Substitutions in a minibinder against a DUF4625 domain-containing protein

The target is a DUF4625 domain-containing protein from Crocinitomicaceae.

Target sequence: MKNIFMFATIALLSTSIVSCNKDKENPTIVVSTPENHTTFKWGEEVHVEATFTDDTELKSYKVFVGDADGNHNHDIGFMEEGTTTETSYEFHEHFMIPDSVASMAYIYFEVTDAEEKTTTEQVMIHFEE

Starting binder sequence: QLTRRQRRQQQQRQMRRELLRLLQEQRQRLQQGQQQAQQQARRRIRYYYDAFEQRWYAVYYPQ

In silico complex, binder last:
Amino acid sequence: MKNIFMFATIALLSTSIVSCNKDKENPTIVVSTPENHTTFKWGEEVHVEATFTDDTELKSYKVFVGDADGNHNHDIGFMEEGTTTETSYEFHEHFMIPDSVASMAYIYFEVTDAEEKTTTEQVMIHFEE
Amino acid sequence: QLTRRQRRQQQQRQMRRELLRLLQEQRQRLQQGQQQAQQQARRRIRYYYDAFEQRWYAVYYPQ
Repeated sequence: MKNIFMFATIALLSTSIVSCNKDKENPTIVVSTPENHTTFKWGEEVHVEATFTDDTELKSYKVFVGDADGNHNHDIGFMEEGTTTETSYEFHEHFMIPDSVASMAYIYFEVTDAEEKTTTEQVMIHFEE
Repeated sequence: QLTRRQRRQQQQRQMRRELLRLLQEQRQRLQQGQQQAQQQARRRIRYYYDAFEQRWYAVYYPQ
């Protein structure tokens, strides 16, 4: 009866380094509230909730209310900017609907990641007395 | 009876009073801790529109 111990020579395997790691995905915007085409009454408070996500790192965001051309709505006067270095950010804000001559507006979302890639999203809202 | 124009002007005056209050509070915070806020690096900026001066004012909040 022979016990043969084979000494396996541990060769240091050169690991293949994947040198191409330049996937530059745009950040993602998910708007939870309001729903697109929601109608609000004058004097009502609008709640805005969204999640911003990037695979590597966020940098900044901007959220504002404007017309179809992206001009700011000065009656509502809502605009917020912020910075973050996280991979996920929860946005929560609110604004009041004034008495208005406009019947609709957009909530614009702009998110920029650390690679300076920008994603935009918009939600339309309607107003009535 | 207020007209629509008068009601909008009243709303704009109310919003301006609130904005001035926020700016005063911010001035006091700035006096106490501007260097501290800058060192923390993360900030949130809420903009308000003053319809009388037709300009935006920034109010700074911590994250």

All structures and outcomes described here are computed predictions, and none has been measured.

What happens when the starting binder changes from Q to L at position 9? The design ranks higher and becomes the baseline. This position lies in the binder's first helix, and neither side chain keeps up a contact with the target. Leucine generally suits a helix, so the benefit may come from the binder's own fold.

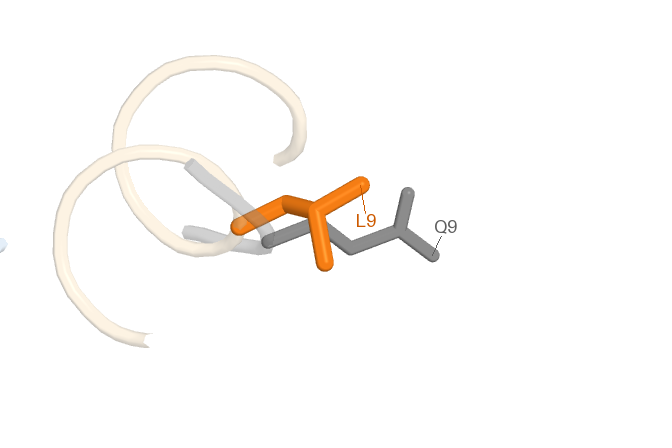
Q to L at position 9, with the old side chain gray and the new one orange; target residues, blue when shown, are too distant to appear. In every panel, a dashed line is a polar contact in that particular model; the text counts only contacts that most of the models share.

How does the binder fare with R to H at position 8, Q to K at 11, I to A at 45 and R to F at 46? It ranks far lower, and the baseline stays. In the baseline's helix, R8 forms a salt bridge with target D75, while Q11 rests against target P98 and D99. On its first strand, I45 pairs backbones with target E81, and R46 reaches target F78, E93 and H94. The new design cannot be placed reliably on the target. Losing arginines that face acidic residues is a plausible cause, though no substitution is isolated.

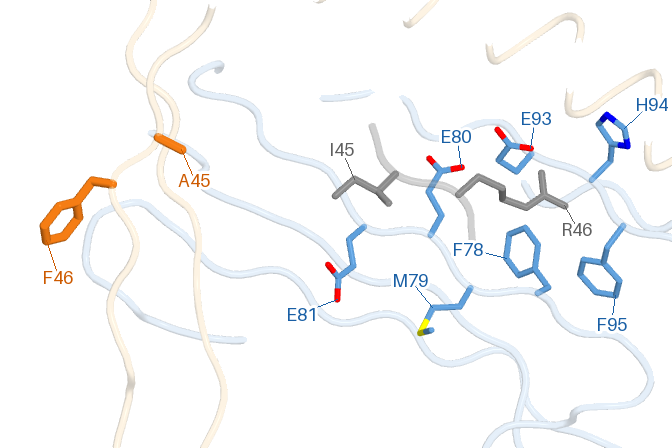
R to F at position 46 and I to A at 45, with target F78, E81, E93 and H94.

What about R to L at both positions 8 and 43? This design is expected to be a weaker binder and is set aside, with its binding geometry uncertain. Leucine has no charge to replace the salt bridge from binder R8 to target D75. Binder R43 holds target T83 through its backbone, which leucine could also do in principle, so suspicion leans toward position 8.

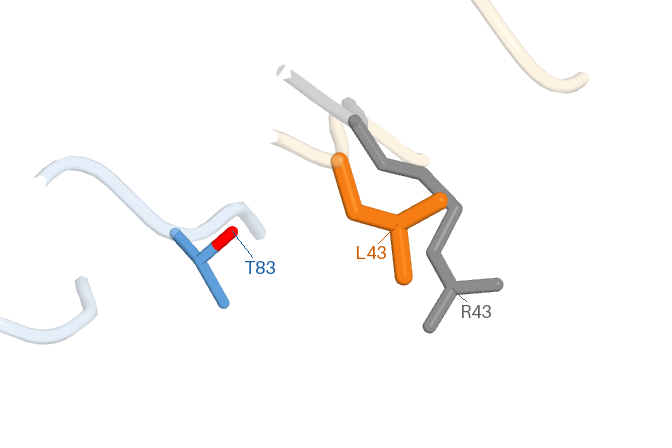
R to L at position 43, beside target T83.

What follows from L to I at position 19 together with R to Y at 43? The design ranks higher, and both substitutions enter the baseline. Binder Y43 keeps the backbone pairing with target T83, adds further hydrogen bonding there and lies against target G82 and T83. Nearby, binder I45 now touches target E81. Glycine leaves a strand's surface exposed, which may suit a flat aromatic ring. Helix position 19 has no lasting target contact before or after, but this comparison cannot divide the credit.

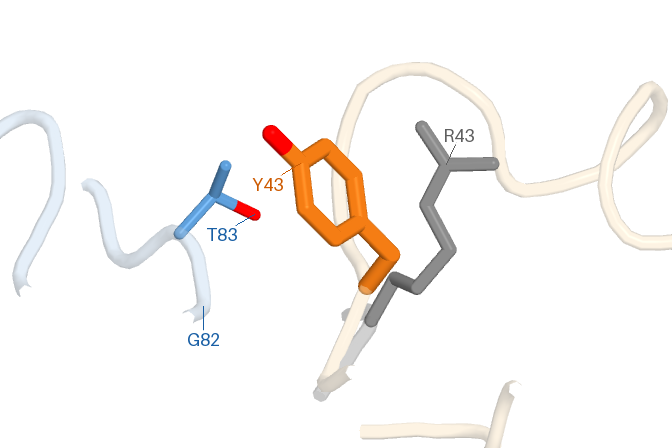
R to Y at position 43, with target G82 and T83.

Does A to G at position 41 make a difference? The design is expected to be a stronger binder, and G41 is carried forward. Either residue only grazes target T83, so the contacts do not explain the gain. Glycine permits backbone angles that alanine disfavors, and it may ease the loop leading into the binder's first strand.

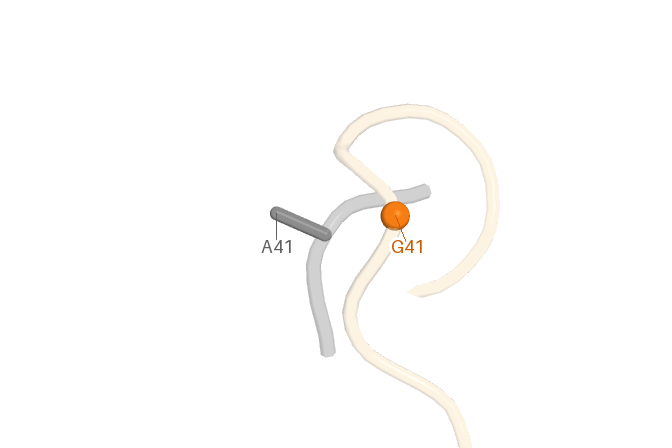
A to G at position 41, with no target residue near enough to draw.

What comes of Y to N at position 43 and R to P at 44? The design ranks far lower and is dropped, with no dependable model of its complex. Asparagine lacks the ring that covers target G82 and T83, and proline cannot reproduce the salt bridges from binder R44 to target E80 and E93. Proline also lacks a backbone amide hydrogen and fits poorly in most strands, so it may disturb the pairing itself.

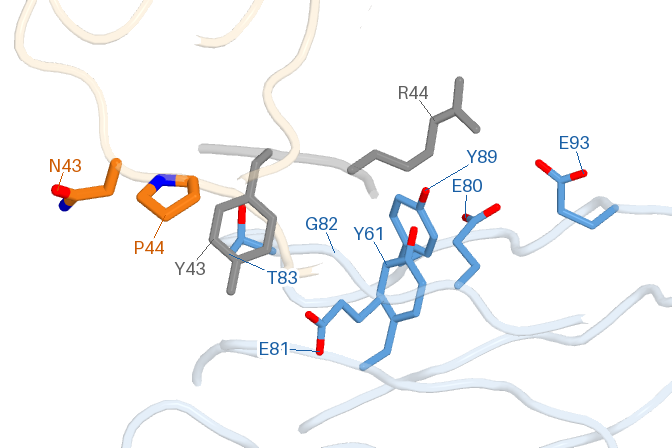
R to P at position 44 and Y to N at 43, with target E80, G82, T83 and E93.

How does I to V at position 45 compare? It ranks about the same, so the baseline keeps isoleucine. Both residues hydrogen-bond to the backbone of target E81 and sit against that residue. Both also branch at the beta carbon, a shape that favors strands, and isoleucine's extra carbon appears to add little.

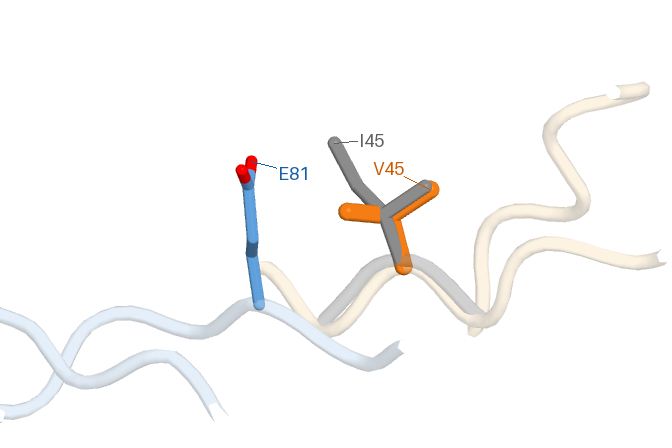
I to V at position 45, beside target E81.

What is the effect of R to Y at position 7, R to H at 44, Y to L at 48 and Y to N at 49? A much weaker binder is expected, and none of these is kept. In the baseline, binder R7 pairs with target D99, binder R44 with target E80 and E93, and binder Y49 with target H74, while binder Y48 only brushes target G77. The altered binder finds no convincing placement. Tyrosine and a mostly neutral histidine are probably poor partners for those acids, although any of the substitutions could contribute.

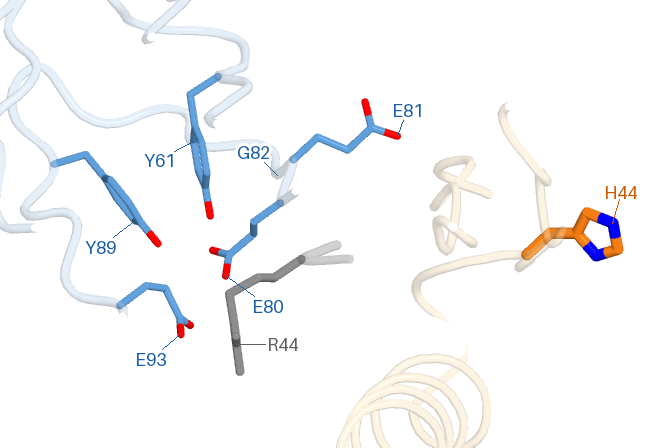
R to H at position 44, with target residues including Y61, E80, Y89 and E93.

Where does a design land with R to W at position 8, I to K at 45, R to Y at 46 and Y to L at 49? It ranks far below the baseline, which stands. Its own contacts are too uncertain to read, but it gives up the positive charges facing target D75 and E93, the branched residue beside target E81, and the tyrosine that packs and hydrogen-bonds with target H74. Losses spread across both helix and strand may add up.

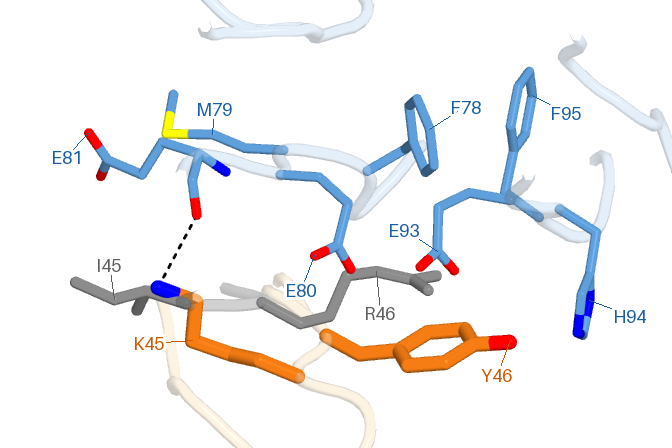
R to Y at position 46 and I to K at 45, with target F78, E81, E93 and H94.

And I to H at position 45 alone? This ranks lower, so isoleucine stays. Histidine preserves the backbone hydrogen bond with target E81 but no longer packs against it. Elsewhere, binder G41 gains a hydrogen bond to target T83, while binder R8 loses its packing against target D75. Since valine is tolerated, the likely preference at position 45 is for a nonpolar, beta-branched side chain.

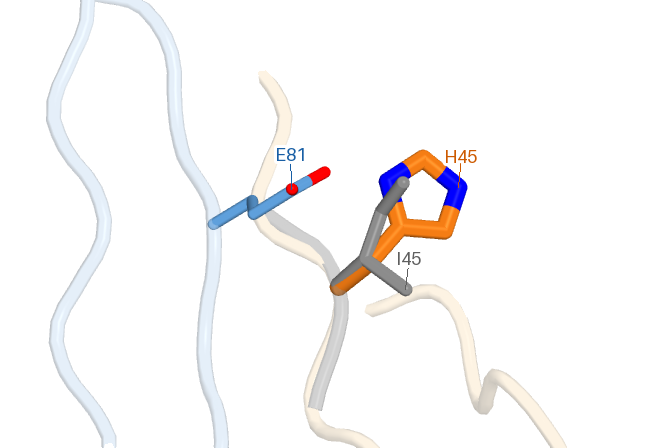
I to H at position 45, beside target E81.

What results from R to G at position 8, Y to N at both 47 and 48, and W to L at 56? The design is expected to be a far weaker binder and is discarded, with no well-defined bound arrangement. In the baseline, binder Y47 lies over target M79 and E81, and binder W56, on the second strand, covers target H72, H74, G77 and M79. Smaller side chains probably cannot fill that surface. Glycine also removes the arginine that meets target D75, P98 and D99, and may loosen the helix, so the aromatic losses cannot be singled out.

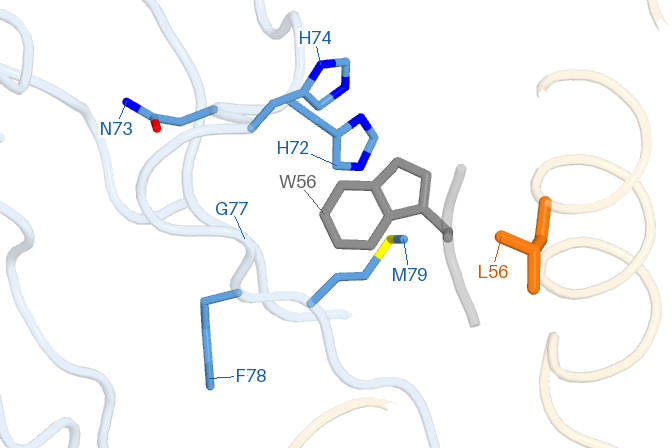
W to L at position 56, with target H72, H74, G77 and M79.

What if the binder goes back from I to L at position 19? It ranks far lower, and I19 is retained. This helix residue has no persistent contact with the target, yet exchanging it for its isomer leaves the complex poorly defined. The contacts offer no explanation. An effect on the binder's internal packing is possible, but it would have to depend on the surrounding sequence, since the starting design docks with L19.

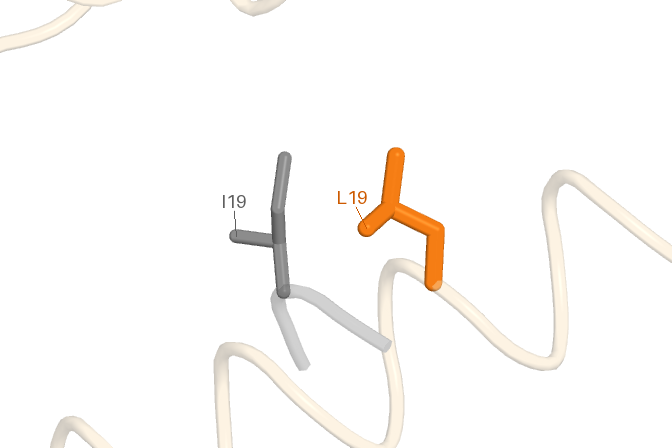
I to L at position 19, with no target residue within drawing range.

How do Q to D at position 12, R to L at 13, L to Q at 20 and I to V at 45 work out together? The design is expected to be a stronger binder and becomes the baseline. None of these helix positions engages the target steadily, before or after. Binder V45 keeps isoleucine's contacts with target E81, while binder Y47 loses its hydrogen bond to that residue. Because valine alone makes little difference, the gain probably comes from the helix substitutions, perhaps through the binder's fold.

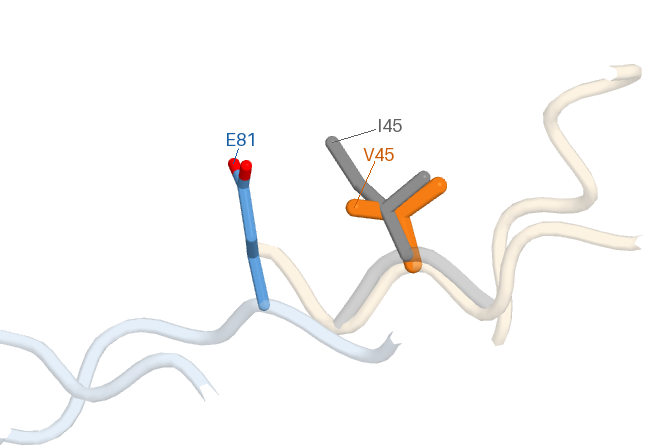
I to V at position 45, next to target E81.

What do G to A at position 41, V to I at 45, A to P at 58 and V to I at 59 produce? The design ranks lower and is not adopted. Position 45 keeps its contacts, and hydrogen bonds even appear from binder Y47 to target E81 and from binder Q63 to target Y89. Positions 58 and 59 make no regular target contact. The cost may lie in putting proline into the second strand, or in undoing the favorable glycine at 41.

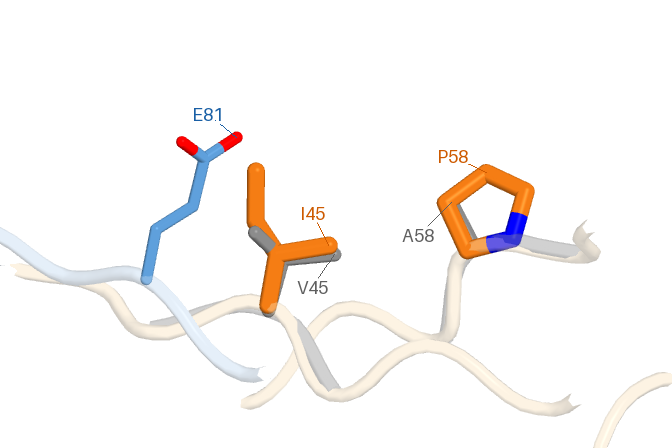
V to I at position 45 and A to P at 58, with target E81.

How does the binder respond to R to V at both positions 4 and 46, Y to H at 48 and Q to Y at 63? It ranks far lower, leaving the baseline unchanged, and its position on the target is unresolved. Binder R4 ordinarily meets target W42, S100 and E129, and binder Q63 bonds to the backbone of target T83. Binder R46 lies along target F78 while forming a salt bridge with target E93 and a hydrogen bond to the backbone of target H94. Valine has neither the reach nor the charge for that role, which may account for part of the drop.

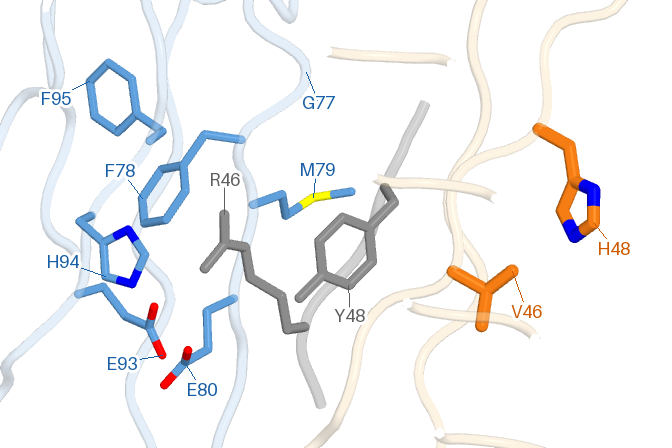
R to V at position 46 and Y to H at 48, with target G77, F78, E93 and H94.

What does R to Q at position 17 do? The design ranks level with the baseline, which keeps R17. Neither residue holds a target contact from this helix position, so removing the charge breaks no salt bridge across the interface.

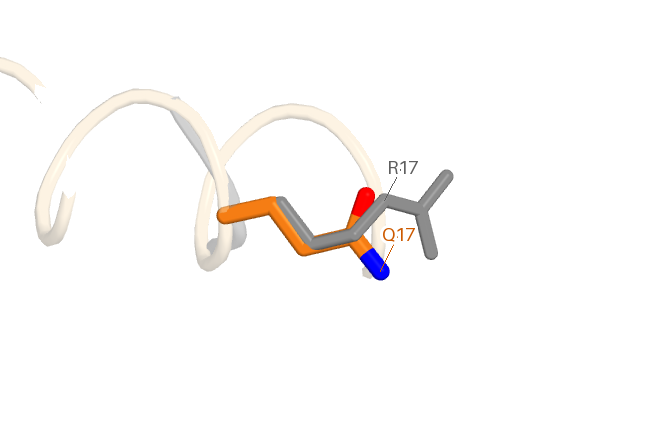
R to Q at position 17, with no target residue close enough to show.

What is the outcome of R to K at position 7, R to Y at 44, Y to L at 49 and W to E at 56? The design is expected to be a much weaker binder and is left behind, without a trustworthy docked structure. Lysine keeps the charge facing target D99, but tyrosine cannot form salt bridges with target E80 and E93. The binder also loses its rings against target H74, and the new glutamate may be repelled by this acidic face of the target.

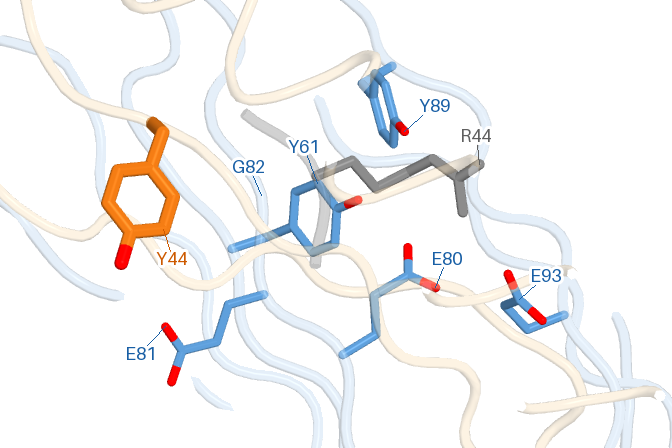
R to Y at position 44, with target residues including Y61, E80, Y89 and E93.

Where do R to Q at position 4 and V to I at 45 leave the design? It ranks about the same, and the baseline is kept. Binder Q4 still leans on target W42 but loses the contact with target S100 and the salt bridge to target E129. Binder I45 behaves like valine, and binder Y47 regains its hydrogen bond to target E81. The E129 salt bridge therefore looks dispensable, unless the other substitution offsets its loss.

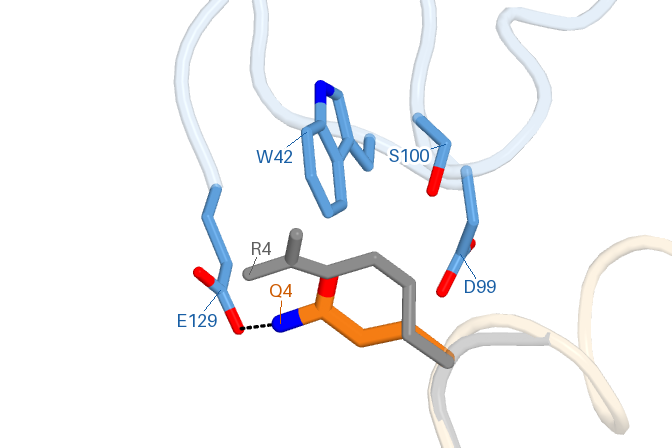
R to Q at position 4, with target W42, D99, S100 and E129.

What happens with Y to K at position 43 and R to Y at 46? The design ranks far lower and is not kept, and no reliable binding mode emerges. Lysine removes the ring lying across target E81, G82 and T83. Tyrosine at 46 might still touch target F78, but it cannot supply a charge for target E93. Every design that replaces binder R46 falls steeply, although each carries other substitutions too.

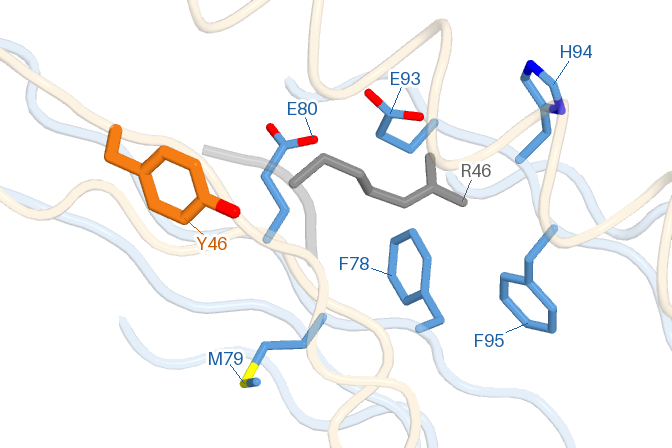
R to Y at position 46, with target residues including F78, E93 and H94.

The best design overall is the standing baseline, which ranks far higher than the start and has a confidently predicted interface. It carries Q to L at position 9, Q to D at 12, R to L at 13, L to I at 19, L to Q at 20, A to G at 41, R to Y at 43 and I to V at 45.

Final binder sequence: QLTRRQRRLQQDLQMRREIQRLLQEQRQRLQQGQQQAQQQGRYRVRYYYDAFEQRWYAVYYPQ

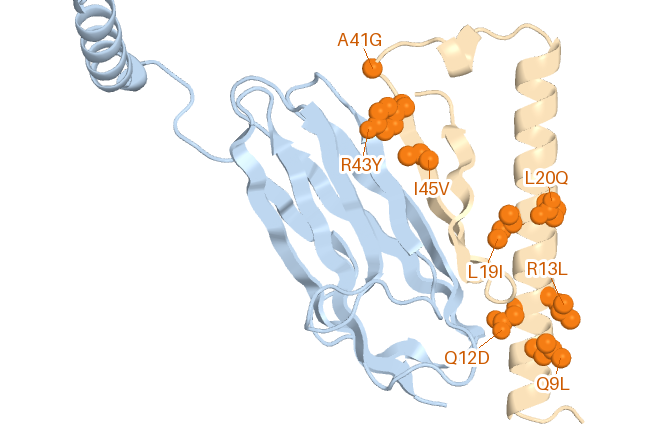
The whole final complex, with the target pale blue, the binder pale orange and the side chains that differ from the start as orange spheres.

The predictions favor a binder strand whose positions 43, 45 and 47 pair backbones with target T83, E81 and M79. Along it they favor tyrosine at 43 over target G82, valine or isoleucine at 45, and arginines at 44 and 46 facing the acidic patch of target E80 and E93. Aromatic binder residues Y47, Y49 and W56 cover the region around target M79 and H74. From the helix, binder R7, R8 and Q11 offer positive charge and hydrogen bonds around target D75 and D99, while position 4 appears to accept glutamine. Most of these preferences are inferred from grouped substitutions.

Outside the main contacts, the predictions favor I19 and G41 in the binder, each supported by a single substitution. They argue against histidine at 45 and, less directly, against proline in either strand, smaller replacements for the interface aromatics, and loss of the arginines at 8, 44 and 46.